A tryptophan stands immediately before the Cys-Gly-Pro-Cys active-site motif of this thioredoxin from Bacteroidota, offering a broad aromatic surface to a binding partner. The partner here is a nanobody of 125 residues. All structures and outcomes below reflect a computer model's view of the interface, and none is a laboratory measurement.

Target sequence: MIAKFKNIINCKRPVLVDFYADWCGPCKQMPPILKQVKSELTENIKIIKVDVDRNPNIASKYKIRSIPTLMLFKDGELKWSGMGVRPASEVKSIVEQYL

Starting nanobody: QVQLVESGGGSVQAGGSLRLSCAASGQISDLYVAGWFRQAPGKEREGVAALKVSTGSTYYADSVKGRFTVSLDNAKNTVYLQMNSLKPEDTALYYCAAIPKKRKKKPTFEEADYWGQGTQVTVSA

Structure prediction before any mutation:
């Protein structure tokens, strides 16, 4: 739901969003990476997942054409996005820029 | 049962472009996911690009994102791979693959049921 999504990303904590789909093999590599990032940043980050096939309106609004895609939001605004699987160290470093 | 036949492979110099075609014998609308794998000598087969037929959502391997585009043409029952800015590292046998809609289990693209015979792409320095 777009309205619920907008409320979730409108947060002073950085919100990292994993856009994925069930058929996407590389997308399966993201959960352990994001678990690592969450364990290191703890309450300083909020991490959510969005299934682009179950949430086509969200995917369309943010023009998600490729998966996996990570997006980082703060105060409701998109701060960074990156396509493809990325190492936990890179993702953590990006989030730390917006703490 | 769907048969997949690749074409468009060949030799090209680095920086060049090629477009691969994959003709399907059945209706492409009967597919859940279609796309491309590649296998270089001595390496494991890897997914290159795939799309969900009903929505057009795609994925790309990190090594090809920004350079390759997967697409489909329902009227021609064909899946394409546009390959730009080719590198010697892209040299491989390229396979078309697909998952049927009727599959009860929700597989990843790596678990595709239909496979083509492959078309060779060779990129020289």
């Amino acid at each position: 739901m777009i309205a619920k999504f907008k409320n979730i990303i409108n947060c002073k904590r950085p919100v990292l969003v994993d856009f994925y789909a069930d058929w996407c093999g590389p997308c399966k590599q993201m959960p352990p990476i994001l678990k690592q990032v969450k364990s290191e940043l703890t309450e300083n980050i909020k991490i959510i997942k969005v299934d682009v096939d179950r949430n086509p309106n969200i995917a369309s609004k943010y023009k998600i054409r490729s998966i996996p895609t990570l997006m980082l939001f703060k105060d409701g605004e998109l701060k960074w996005s990156g396509m493809g699987v990325r190492p936990a160290s890179e993702v953590k470093s990006i989030v730390e820029q917006y703490l | 049962q769907v048969q997949l036949v690749e074409s468009g492979g060949g030799s090209v110099q680095a920086g060049g472009s090629l477009r691969l075609s994959c003709a399907a014998s059945g209706q492409i609308s009967d597919l859940y996911v279609a796309g491309w794998f590649r296998q270089a000598p001595g390496k494991e087969r890897e997914g290159v690009a795939a799309l969900k037929v009903s929505t057009g959502s795609t994925y790309y391997a990190d090594s090809v994102k920004g350079r390759f585009t997967v697409s489909l043409d329902n009227a021609k029952n064909t899946v394409y791979l546009q390959m730009n800015s080719l590198k010697p590292e892209d040299t491989a046998l390229y396979y078309c693959a697909a998952i049927p809609k009727k599959r009860k289990k929700k597989p990843t693209f790596e678990e595709a049921d239909y496979w083509g015979q492959g078309t060779q792409v060779t990129v020289s320095a």

Residues are numbered sequentially along each chain, not by an antibody scheme. The target's tryptophan is W23. In the starting model, nanobody residues Y32 and V33 of CDR1 and K52 and Y59 of CDR2 lie against it, while F109 of CDR3 makes a main-chain hydrogen bond to it. Nanobody K52 also forms a salt bridge with target D53, and nanobody T58 pairs its backbone with that of target R65 and I67.

Each variant is made from, and compared with, the best design so far, called the reference.

## Variant 1: position 109

With F to Q at position 109, in CDR3, the binder is predicted to hold the target less firmly. F109 bonds to target W23 through its backbone, which glutamine could do in principle, yet the model finds no reliable placement for the variant. The phenyl ring may support the loop shape that presents this backbone. F109 stays.

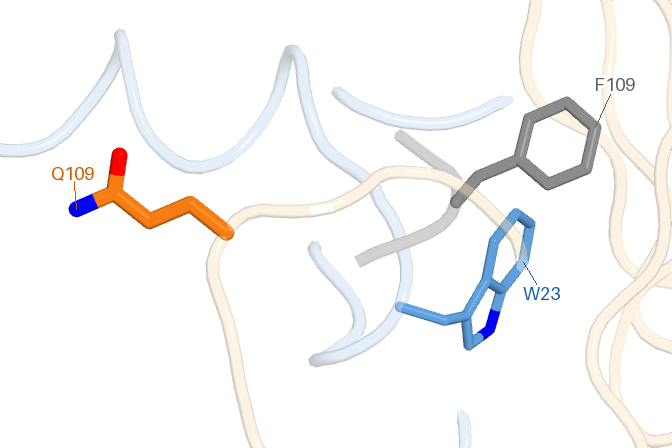
F to Q at position 109, overlaid on the reference pose near target W23, with the old side chain gray, the new one orange and target residues blue. These views use one predicted model apiece and draw its polar contacts as dashes; the description keeps to bonds found in a majority of the models.

## Variant 2: position 110

The variant with E to H at position 110, also in CDR3, is computed to bind worse than the reference. The glutamate only grazes target G25, but with histidine the binding mode becomes uncertain. So light a contact does not explain the loss. The replacement is dropped.

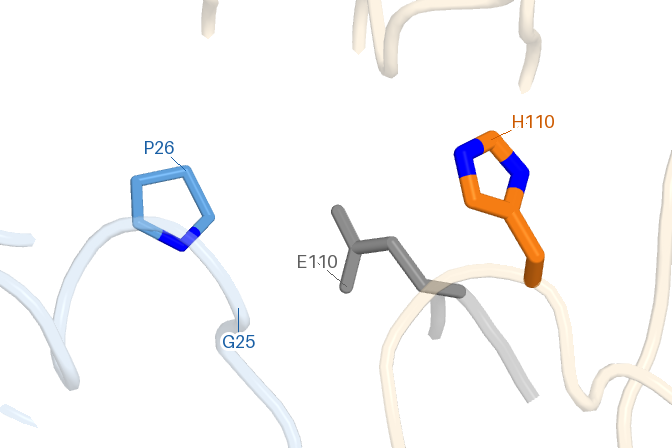
E to H at position 110, overlaid on the reference pose near target G25 and P26.

## Variant 3: position 110

Replacing E with R at position 110 diminishes predicted binding. The slight contact with target G25 again gives way to an uncertain pose. Both histidine and arginine remove a negative charge, which may help organize the lysine-rich CDR3 or suit a target rich in basic residues. E110 stays.

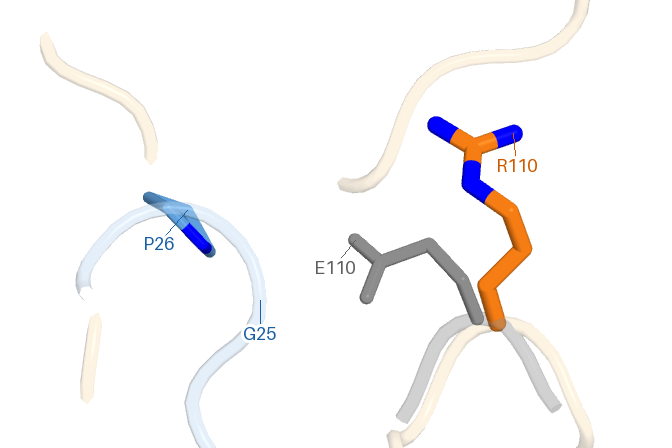
E to R at position 110, overlaid on the reference pose near target G25 and P26.

## Variant 4: position 58

The modelled outcome of T to W at position 58, in CDR2, is an improvement in engagement of the target. Tryptophan preserves the backbone pairing with target R65 and I67 and a further hydrogen bond to the R65 main chain, and it now rests against R65 as well. An indole ring is well suited to lying along an arginine, and the added surface probably accounts for the gain. This variant becomes the reference.

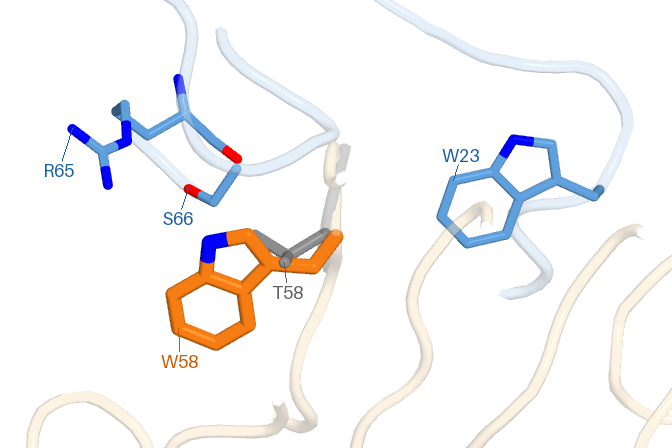
T to W at position 58, with target W23, R65 and S66.

## Variant 5: position 109

Carrying F to G at position 109, the binder is expected to attach far less firmly. The main-chain bond to target W23 can no longer be assigned, because the complex has no dependable pose. Glycine removes the side chain and frees the backbone, so the result agrees with the idea that phenylalanine steadies CDR3. The reference is unchanged.

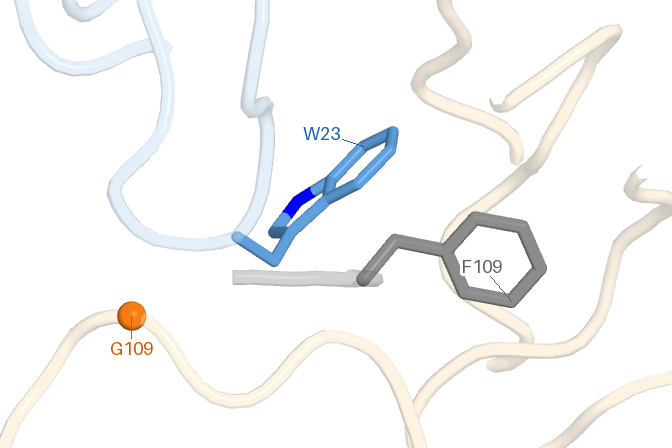
F to G at position 109, overlaid on the reference pose near target W23.

## Variant 6: position 32

Carrying Y to W at position 32, in CDR1, the binder is impaired in predicted binding. Both rings lie against target W23, so the contacts alone do not explain the difference. The larger indole may fit this space less comfortably. Y32 stays.

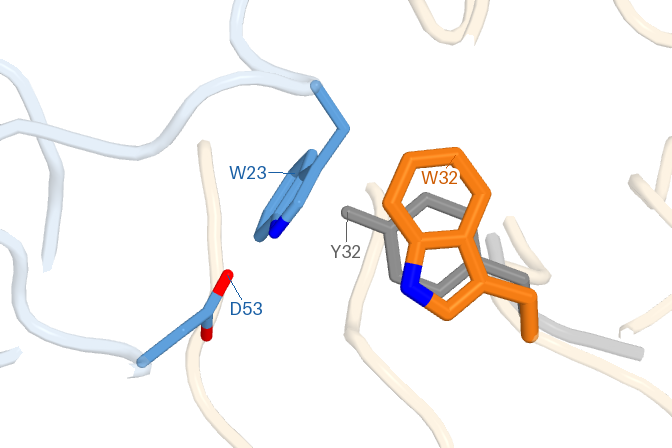
Y to W at position 32, with target W23 and D53.

## Variant 7: positions 57 and 107

With S to I at position 57 and P to G at position 107, the binder is predicted to hold the target far more firmly. In CDR2, serine only brushes target W23, V52, D53 and R65, whereas isoleucine settles against V52, S66 and I67. In CDR3, glycine remains as marginal to target D22 and W23 as proline was. Nanobody Y32 also gains a hydrogen bond to target D53.

A branched hydrocarbon meeting a valine and an isoleucine is a plausible source of the gain, although this variant cannot separate the two replacements. Both enter the new reference.

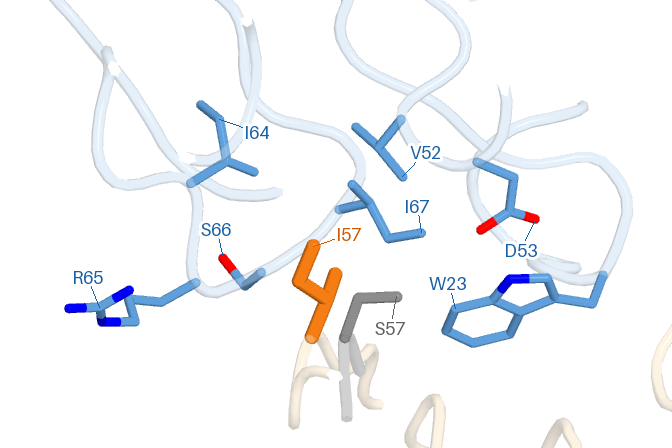
S to I at position 57, with target W23, V52, D53 and I64 to I67.

## Variant 8: positions 57 and 59

The variant with I to L at position 57 and Y to L at position 59 is computed to bind far worse. L57 keeps target S66 and I67, loses V52, and reaches W23, I64 and R65. L59 meets target W23, C24 and P26, as tyrosine does. Elsewhere, nanobody W58 gains contact with target M83, and nanobody T108 with target G25.

A wider spread of contacts need not mean a better fit. Losing the V52 contact or the flat ring at position 59 could be responsible, and neither replacement is kept.

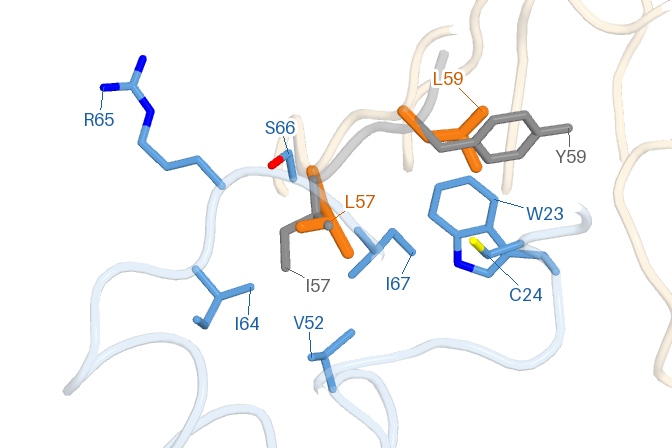
I to L at position 57 and Y to L at position 59, with target W23, C24, V52 and I64 to I67.

## Variant 9: position 31

Replacing L with F at position 31, in CDR1, leaves predicted binding about the same. Neither side chain makes lasting contact with the target, which probably explains the tolerance. Nanobody W58 loses its additional hydrogen bond to the target R65 backbone, at no evident cost. The reference keeps L31.

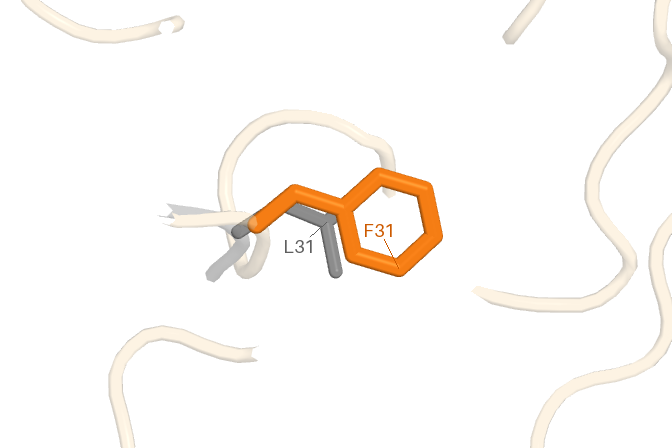
L to F at position 31, with no target residue near enough to be drawn.

## Variant 10: positions 51 and 109

The modelled outcome of L to H at position 51, together with F to L at position 109, is a large loss. In CDR2, histidine gives up the faint contact of L51 with target W23. In CDR3, leucine only skims W23, and the main-chain hydrogen bond is gone. Nanobody I57 newly leans on W23.

The lost bond fits the earlier results at position 109, but the polar histidine may also disturb CDR2, so the blame cannot be divided. Both replacements are dropped.

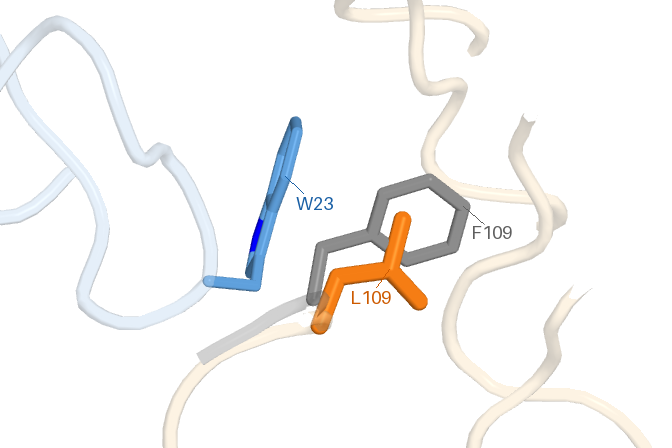
F to L at position 109, with target W23.

## Variant 11: position 32

Carrying Y to I at position 32, the binder is expected to attach about as firmly as the reference. Tyrosine touches target W23 and D53 and hydrogen bonds to D53, while isoleucine makes no persistent contact. The additional bond from nanobody W58 to target R65 also disappears. The tyrosine's contacts thus seem dispensable, and the earlier penalty for tryptophan may reflect excess bulk. With nothing gained, Y32 stays.

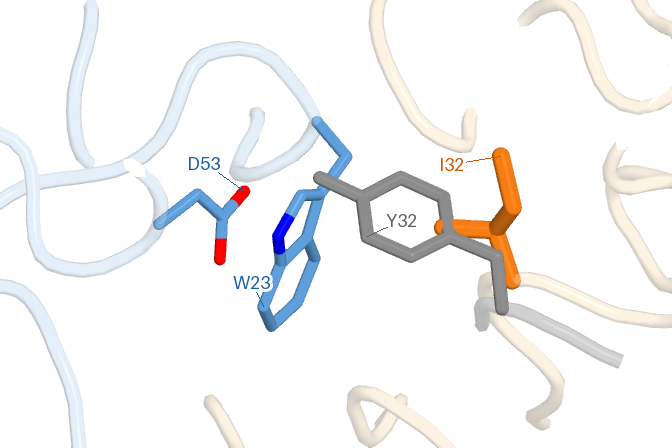
Y to I at position 32, with target W23 and D53.

## Variant 12: position 107

Carrying G to D at position 107, the binder is essentially unchanged in predicted binding. Aspartate, like glycine, stays at the fringe of target D22 and W23, perhaps too far away for its charge to matter. The additional bond from nanobody W58 to target R65 lapses here too. G107 stays.

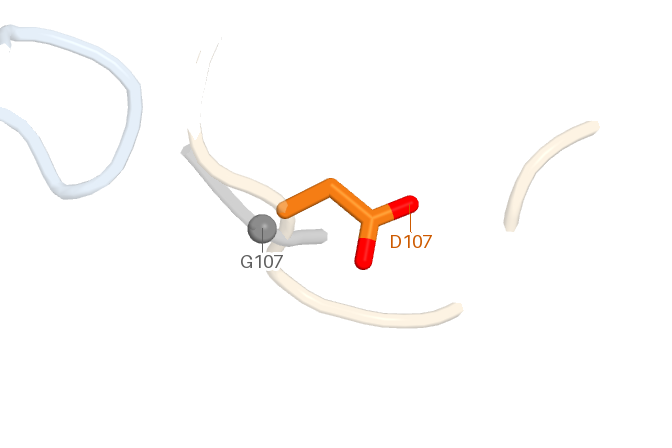
G to D at position 107, with no target residue near enough to be drawn.

## Variant 13: position 59

With Y to F at position 59, the binder is predicted to hold the target more firmly. The ring retains target W23, C24 and P26 and adds I67, a contact that the tyrosine makes in the starting design but not in the reference. This patch is largely nonpolar, so removing the hydroxyl may let the ring sit better and avoid burying a polar group.

The gain comes even though nanobody I57 loses contact with target S66 and nanobody W58 loses its additional bond to target R65. This variant becomes the reference.

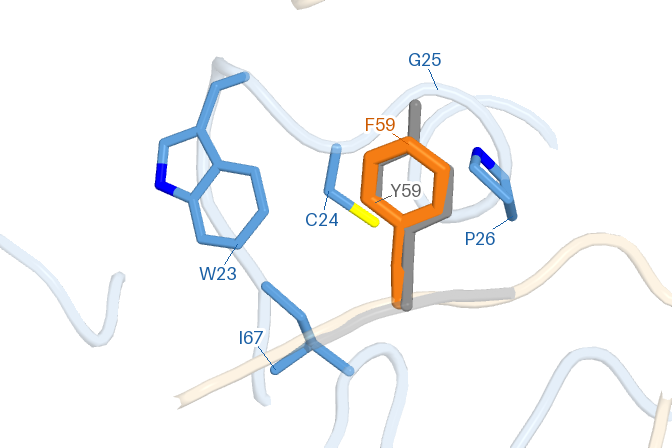
Y to F at position 59, with target W23, C24, G25, P26 and I67.

## Variant 14: positions 50 and 108

The variant with A to V at position 50 and T to S at position 108 is computed to bind far worse. In CDR2, valine presses on target W23, which alanine scarcely reaches. In CDR3, serine keeps threonine's light contacts with target D22, W23 and K28.

Other changes look favorable: nanobody Y32 rests on target D53, I57 meets target W23, W58 regains its bond to target R65, and framework K65 no longer sits close to the like-charged target R86. These contacts do not explain the loss, though valine may crowd W23. Neither replacement is kept.

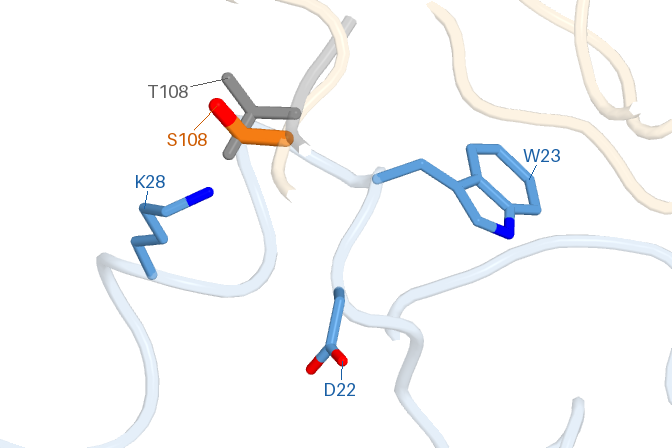
T to S at position 108, with target D22, W23 and K28.

## Variant 15: positions 57 and 58

Replacing I with S at position 57 and W with T at position 58 greatly diminishes predicted binding. Both are returns to starting residues. Serine abandons target V52 and I67 and only brushes W23 and R65. Threonine keeps the backbone pairing with target R65 and I67 and restores the additional bond to R65, but lacks the contact that W58 makes with S66 in the reference. Nanobody Y32 loses its bond to target D53.

Backbone pairing apparently cannot make up for the side-chain packing lost across this pair. I57 and W58 stay.

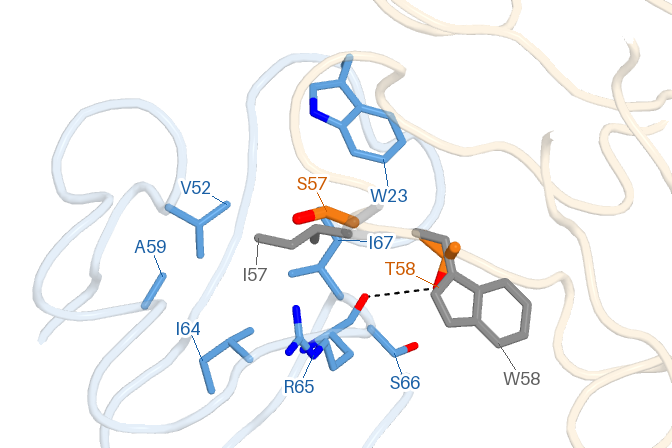
I to S at position 57 and W to T at position 58, with target W23, V52, A59 and I64 to I67.

## Variant 16: position 108

The modelled outcome of T to S at position 108 alone is no appreciable change. Either residue makes only glancing contact with target D22, W23 and K28. The large loss in variant 14 therefore points to valine at position 50, alone or in combination, and supports the inference that there is little room beside W23. T108 stays.

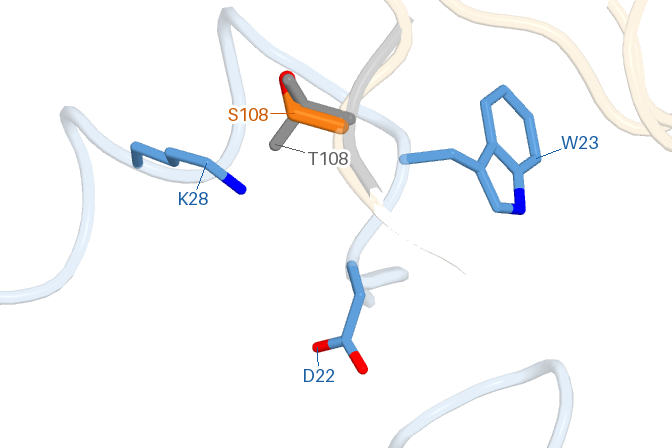
T to S at position 108, with target D22, W23 and K28.

## Variant 17: position 107

Carrying G to P at position 107, the binder is expected to attach with about equal firmness. The restored proline, like glycine, lies at the edge of target D22 and W23. Since glycine, aspartate and proline behave alike here, the large gain in variant 7 most likely comes from isoleucine at position 57. The reference keeps G107.

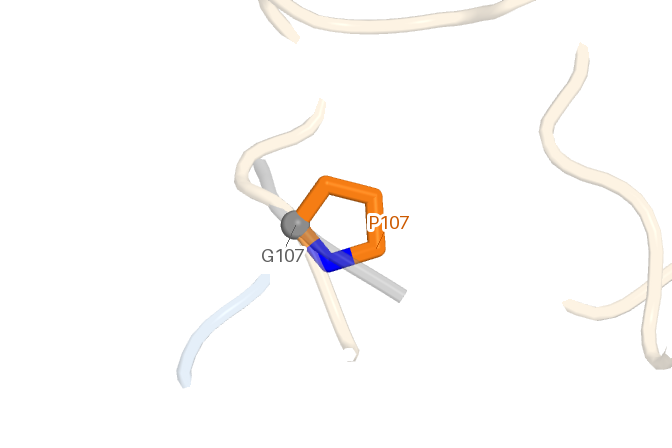
G to P at position 107, with no target residue near enough to be drawn.

## The resulting design

The best design overall is variant 13. It carries S to I at position 57, T to W at position 58, Y to F at position 59 and P to G at position 107. Its interface is modelled with confidence, and its predicted binding is far better than that of the starting nanobody.

Final nanobody: QVQLVESGGGSVQAGGSLRLSCAASGQISDLYVAGWFRQAPGKEREGVAALKVSTGIWFYADSVKGRFTVSLDNAKNTVYLQMNSLKPEDTALYYCAAIPKKRKKKGTFEEADYWGQGTQVTVSA

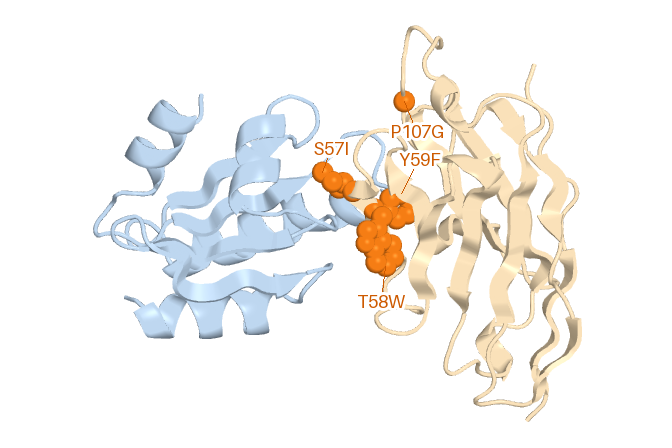
The whole final complex, with the target pale blue, the binder pale orange and side chains that differ from the start shown as orange spheres.

## What the target asks of a binder

The predictions favor a nonpolar stretch of CDR2 anchored by backbone hydrogen bonds to target R65 and I67. Position 57 suits isoleucine, against target V52 and I67. Position 58 suits a large aromatic side chain lying along target R65 or S66. Position 59 suits phenylalanine, against target W23, C24, P26 and I67. In CDR3, the predictions favor keeping F109, whose backbone bonds to target W23, and the acidic E110.

Nanobody V33 and K52 also flank W23, with K52 bridging to target D53, and framework K65 bonds to the backbone of target M83 despite the nearby R86. None of these is varied, so their importance is untested. Positions 31, 107 and 108 tolerate the replacements tried, and position 32 tolerates isoleucine.

The predictions disfavor tryptophan at position 32 and, probably, added bulk at position 50, both beside target W23. They also disfavor glutamine or glycine at 109, histidine or arginine at 110, leucines together at 57 and 59, histidine at 51 paired with leucine at 109, and a return to small polar residues at 57 and 58.